Biochemist: The target is a DUF1654 domain-containing protein from the Azotobacter group: MSFRAPVISHQNQISSYHRLVRRINHQVLSSPKAMAERQAILAPGPRDYPEDWERLLGEIEESDNVEMTRREDGSIHIRWSWPEQ

The starting design is a 78-residue minibinder: MLSEEEYARELLRIVDEHPDELDAELARAGISDRAWIRFVFYFSAGGERIARGEGSRETRRVFRALRRLAARLRRRAR

Predicted starting complex, target first:
């Protein structure tokens, strides 16, 4: 239990979340292995806020074309495909 | 008509070489972080389908914004 003040300001979290999203999307797009296999291992970096990371995972999980599994080391494995109806 | 690989390569070039202009264009087009993160996974799965008009309205809106940016950057490079 560590609530002494808001974890991050709304303004700071918006900026930091935006940078996190860009970094993760760049990682996926710049990985030939991820693009060819349609899967990747993603992990938070040392400068990512935990709330931003959890928010990102929630946004990804809401996609109907992504399967996500949390790993024991705190990283996640994702696999994606085109959603066939 | 571009293949999935050609679309991915163009986007990667923009992400890698023009990150600030990409960020500005997404903001100018009113594209949320949610729309952007979801776009990458749809695009990676089937960018050619998006180009043919498949995918959500949100995803197609992001794709159009990126194409406009790409065209602008190509004109500037020449």

What does the site look like?

Structural biologist: Target helices and strands form a hydrophobic surface including V21, V28, L29, I60 and W80, with W82 on an adjoining loop. The binder lays helix 3 across it, flanked by helices 1 and 4. All structures and binding outcomes here are computed from modeled interfaces, not measured.

Biochemist: Binder W36 rests against target N25 and makes a backbone hydrogen bond with it. Is W36H an upgrade?

Structural biologist: No, a predicted downgrade, with no reliable placement on the target. The smaller, more polar histidine may not replace the indole's packing.

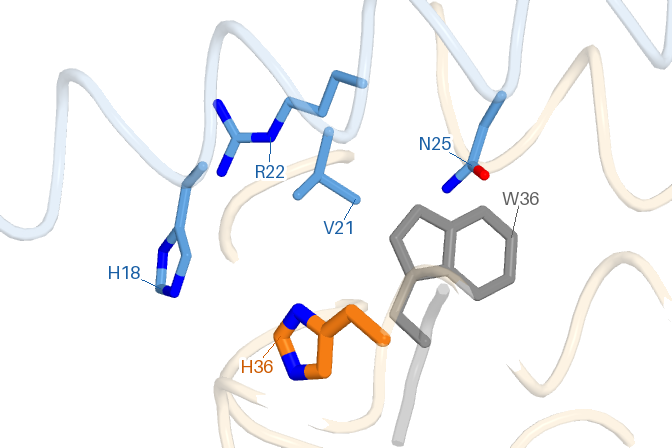
W36H near target V21 and N25, with the old side chain gray, the new one orange and target residues blue. The close-ups each come from a single predicted structure, whose polar contacts are dashed; the discussion ignores those that don't recur across predictions.

Biochemist: Binder S44 touches target M35 and W80, with a backbone hydrogen bond to R38. Would S44A bind better or worse than the incumbent?

Structural biologist: Better, by prediction, so it becomes the incumbent. Alanine keeps the M35 and W80 contacts, while binder L12 gains target H26 and binder F43 gains target L29. A methyl group probably suits these nonpolar neighbors better than a hydroxyl, and alanine also favors helices.

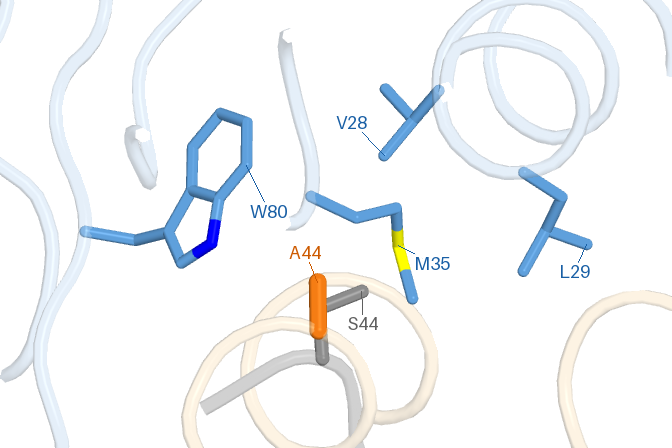
S44A beside target M35 and W80.

Biochemist: Binder D23 contacts target H18 and salt-bridges R22. Binder W36 now grazes target V21 and N25, and binder G46 grazes target W82. D23A+W36Q+G46N: good idea or bad?

Structural biologist: Bad; predicted binding drops sharply, and no dependable pose emerges. Losing the salt bridge or the indole could contribute, but the mutations cannot be separated.

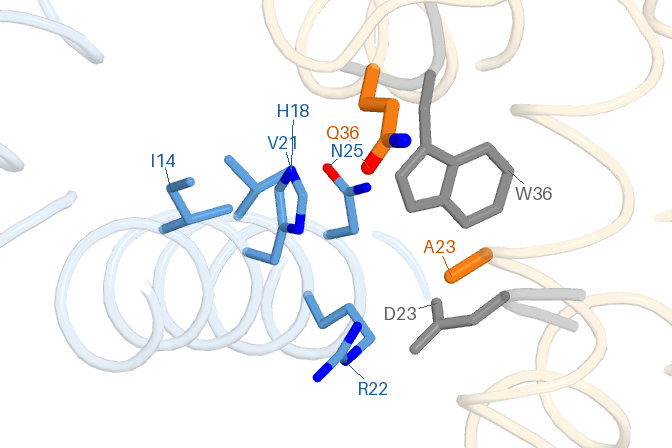
D23A and W36Q near target H18, R22 and N25.

Biochemist: Binder A29 has no lasting contact. Binder D33 touches target Y17 and hydrogen-bonds H18, while binder Y42 hydrogen-bonds target D64 and lies against N65, W82 and P83. I'm considering ordering A29L+D33T+Y42M. Better or worse?

Structural biologist: Better; modeled binding improves, and all three join S44A in the incumbent. The new leucine stays off the target, threonine meets target Y17 and V21, and methionine keeps tyrosine's packing without its hydrogen bond. Binder I37 loses target L56 and I60. Threonine may suit its nonpolar neighbors better than aspartate, but no single mutation can take the credit.

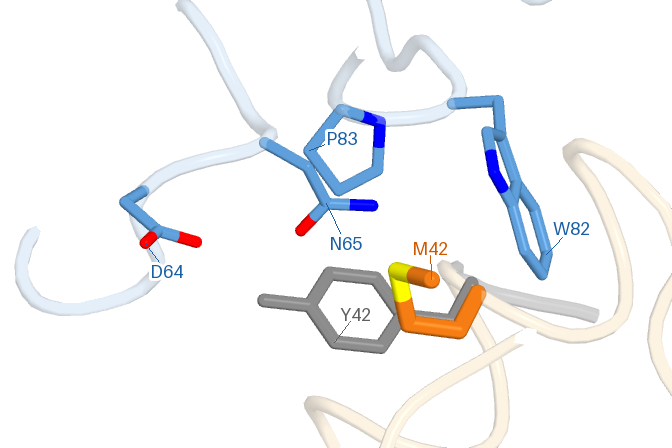
Y42M among target D64, N65, W82 and P83.

Biochemist: Binder D20 makes no consistent contact. Claim: D20I beats the incumbent. Agree or disagree?

Structural biologist: Disagree; predicted binding is about equal. Isoleucine finds no partner either, and the incumbent stays.

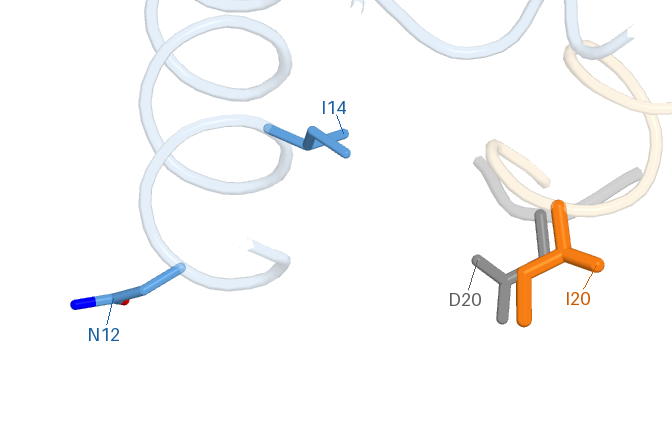
D20I with target N12 and I14.

Biochemist: Binder D16 hydrogen-bonds target H26, and binder I50 and E54 lean on target W82. Hypothetically, would D16S+I50M+E54F make binding worse or better?

Structural biologist: Far worse, in the prediction, and the pose becomes uncertain. Disturbing both flanks together may be responsible.

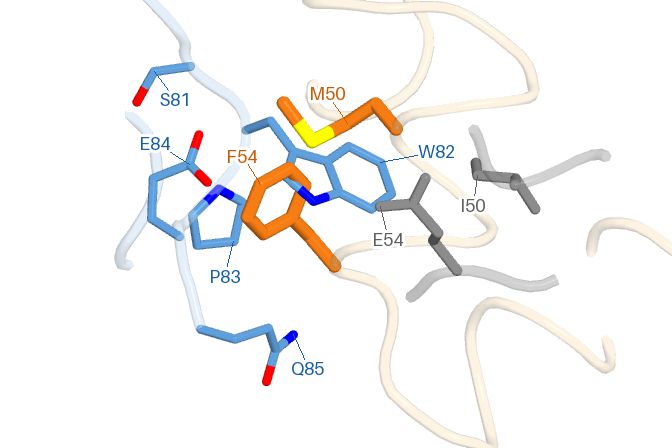
I50M and E54F near target W82, with the variant overlaid on the earlier design's pose.

Biochemist: Binder W36 skims target V21 and N25, binder F43 meets target L29, and binder E54 meets target W82. Is W36F+F43Y+E54D an upgrade?

Structural biologist: No, a computed downgrade. Phenylalanine skims only N25, while the other two keep their partners. Such small contact changes don't explain the loss.

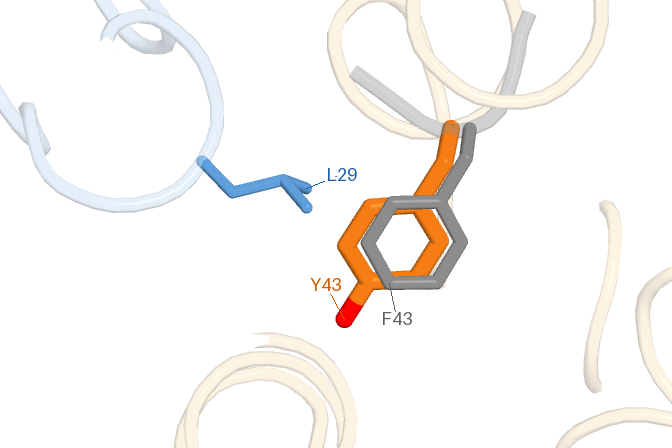
F43Y beside target L29.

Biochemist: Binder E4 has no steady partner now, binder E5 brushes target P32, and binder D16 hydrogen-bonds target H26. Would E4G+E5K+D16F bind better or worse?

Structural biologist: Much worse than the incumbent, as modeled. Glycine and lysine make no lasting contact, and phenylalanine lies against target H26 and L29. The pose shifts, with binder L11 losing target L29 and binder L12 losing target H26 and S30. The bulky ring may displace helix 1, though glycine could also weaken that helix.

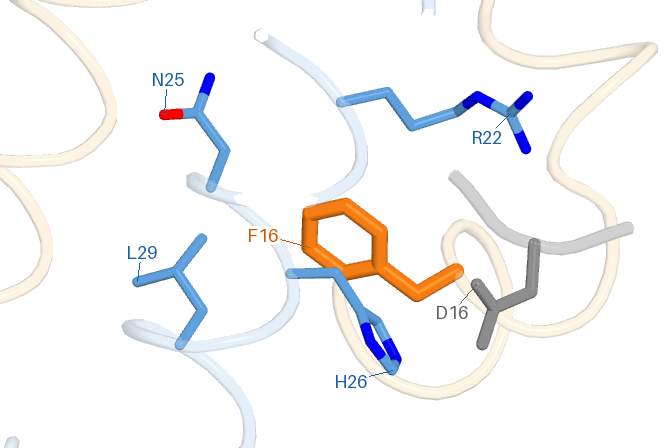
D16F near target H26 and L29.

Biochemist: Binder R49 lies against target W82. R49M: good idea or bad?

Structural biologist: Neither, really; predicted binding holds steady, so R49 stays. Methionine keeps that contact, suggesting the charge is dispensable. Binder V15 gains target H26, while binder E54 loses target W82.

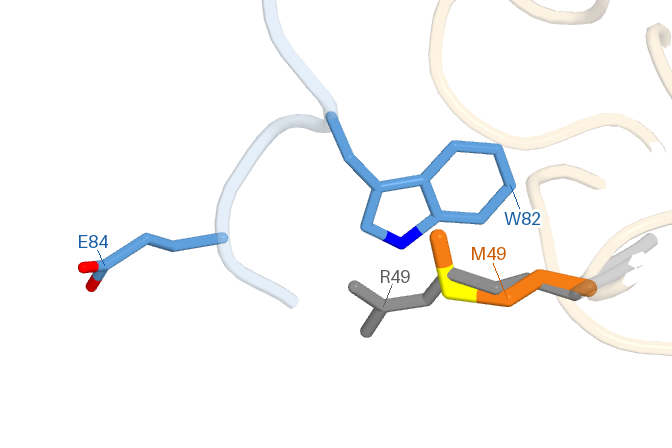
R49M with target W82 and E84.

Biochemist: Binder I50 also touches target W82. If I order I50F, should I expect better or worse?

Structural biologist: Worse; expected binding drops. Phenylalanine still reaches W82 and binder V15 gains target H26, but binder M42 and E54 lose target N65 and W82, respectively. The ring may crowd this corner.

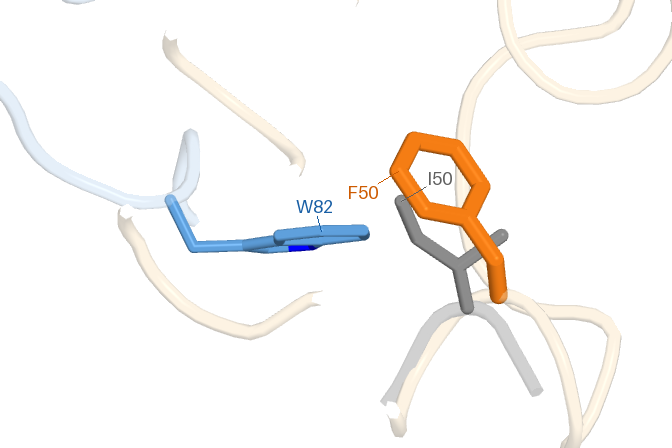
I50F beside target W82.

Biochemist: Binder A8 grazes target L29 and M35, binder R34 salt-bridges target E62, and binder G55 grazes target W82. Claim: A8G+R34T+G55W binds better. Agree?

Structural biologist: Disagree; it is predicted to bind far worse, without a trustworthy pose. A lost salt bridge, a loosened helix and a crowded loop are all plausible causes.

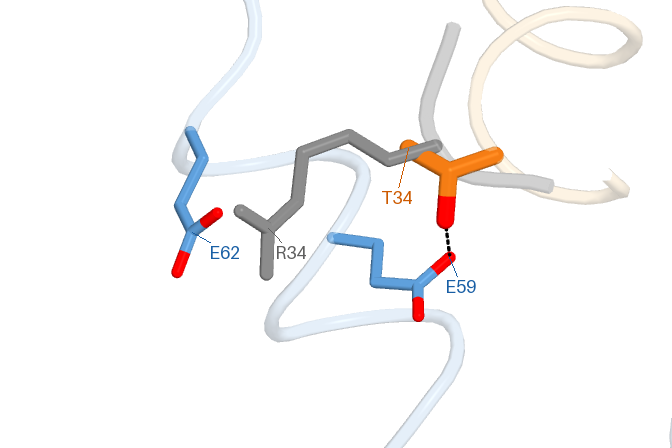
R34T near target E59 and E62.

Biochemist: Binder L11 rests on target L29. Hypothetically, would L11P make things worse or better?

Structural biologist: Neither, by prediction, so the incumbent stands. Proline gives up that contact, and binder L12 loses target H26 and S30. However, binder V15 gains target H26 and L29, and binder D20 salt-bridges target R22. Proline usually disrupts helices, but these gains may compensate.

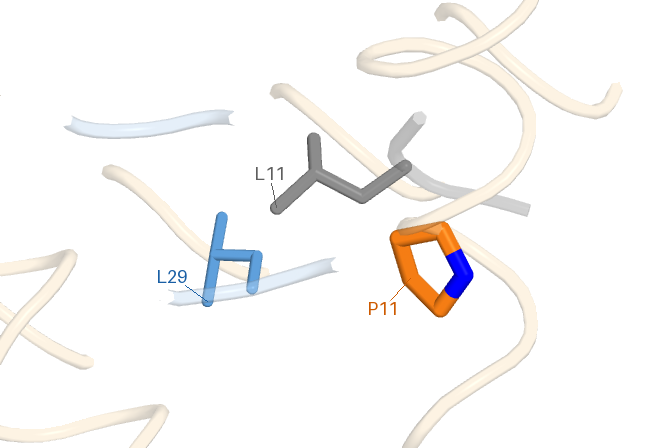
L11P with target L29.

Biochemist: Binder F41 sits among target V28, I60, V66, I78 and W80. Is F41D an upgrade?

Structural biologist: No, a large predicted downgrade, with no convincing placement. Aspartate would probably leave this hydrophobic pocket underfilled while burying a charge.

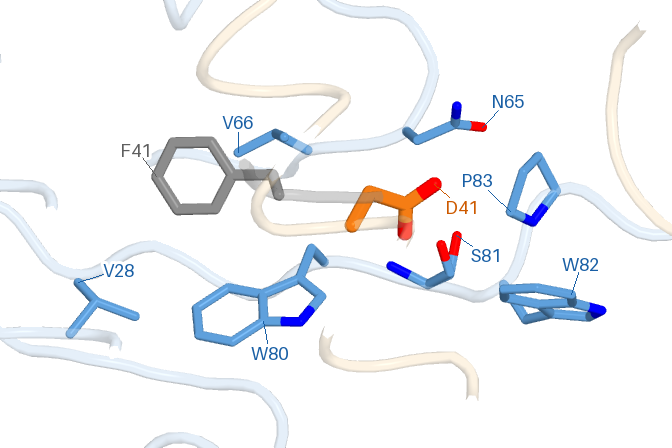
F41D near target V28, V66 and W80.

Biochemist: Binder L12 contacts target H26, L29 and S30. Would L12S bind better or worse than the incumbent?

Structural biologist: Far better, as computed, making it the new incumbent. Serine keeps L29 and S30, while binder V15, D23 and I37 gain packing against target H26, R22 and E59, respectively. A smaller side chain may let the binder settle more closely.

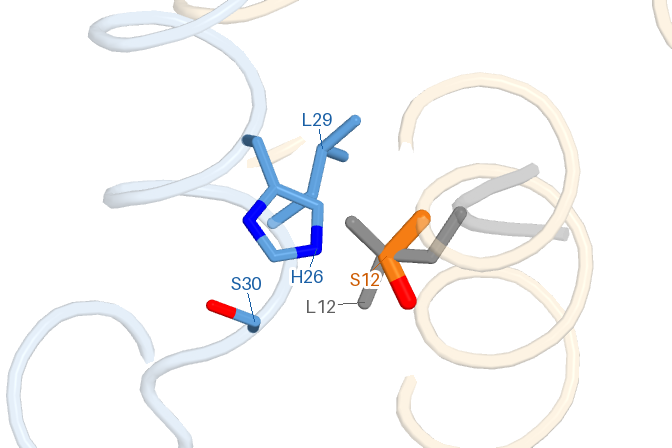
L12S beside target H26, L29 and S30.

Biochemist: Binder M42 touches target N65, W82 and P83. The reversion M42Y: good idea or bad?

Structural biologist: Neither; modeled binding holds, and methionine stays. Tyrosine keeps those contacts and restores the hydrogen bond to target D64, apparently for no net benefit. That hints that the earlier triple mutation owes its gain to A29L or D33T, although the background now differs.

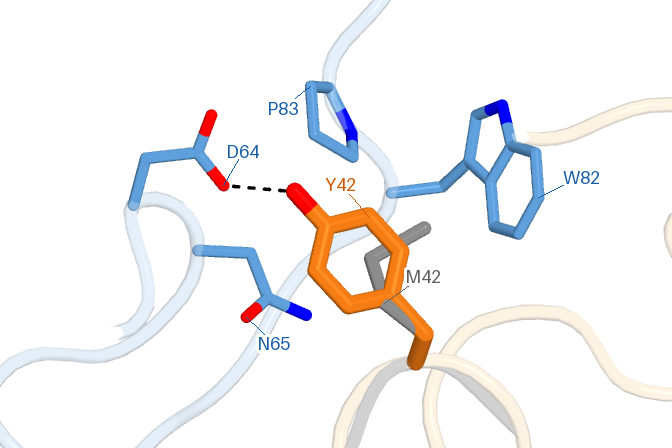
M42Y among target D64, N65, W82 and P83.

Biochemist: Binder R9 has no regular partner, binder D23 packs and pairs with target R22, and binder M42 sits as before. Before I order R9W+D23L+M42Y, is it better or worse?

Structural biologist: Neither; predicted binding is about the same, so it isn't kept. Tryptophan brushes target L29, leucine brushes target H18, and tyrosine again bonds target D64. Binder T33, W36 and V40 lose target V21, N25 and V28, respectively. The salt bridge to R22 seems dispensable here, unless the other mutations offset its loss.

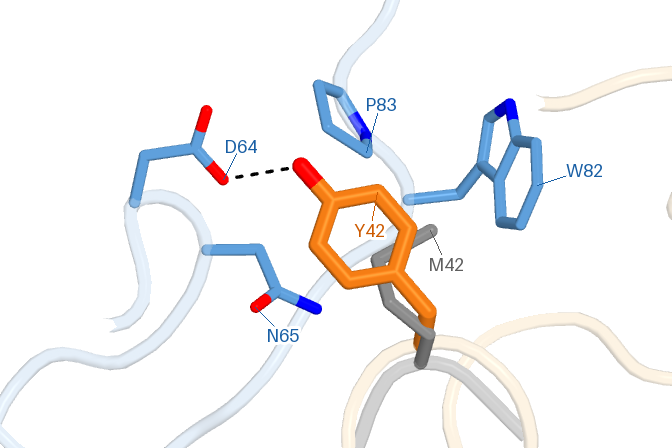
M42Y in the combined design, with target D64, N65 and W82.

Biochemist: Which design comes out best overall?

Structural biologist: The one carrying L12S+A29L+D33T+Y42M+S44A, predicted to bind far better than the start, with a confidently modeled interface: MLSEEEYARELSRIVDEHPDELDAELARLGISTRAWIRFVFMFAAGGERIARGEGSRETRRVFRALRRLAARLRRRAR

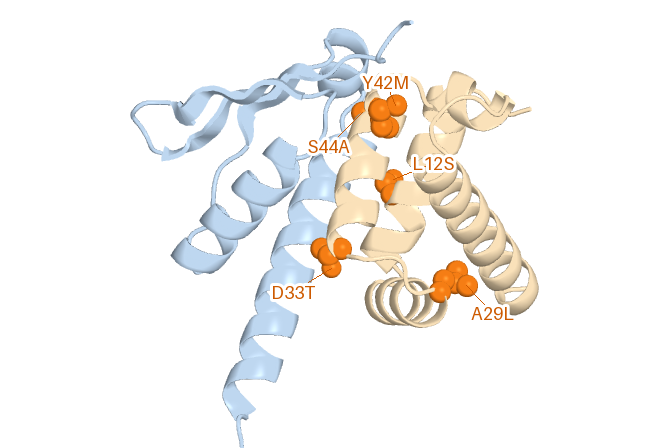
The final complex, with the target pale blue, the binder pale orange and side chains that differ from the start as orange spheres.

Biochemist: So what does this target want from a binder?

Structural biologist: The predictions favor a hydrophobic face on helix 3, with binder F41 filling the pocket beside target W80, supported by binder I37 and V40. They favor small side chains at two binder positions: alanine at 44 against target M35 and W80, and serine at 12 against target L29 and S30.

Around target W82, binder position 42 accepts methionine or tyrosine and 49 accepts arginine or methionine, but 50 prefers isoleucine to phenylalanine. Binder W36 looks worth keeping. So do binder D16 and R34, partners of target H26 and E62 along the way, although that evidence comes only from combined mutations. Above all, the predictions argue against trading the binder's F41 ring for a small, charged side chain.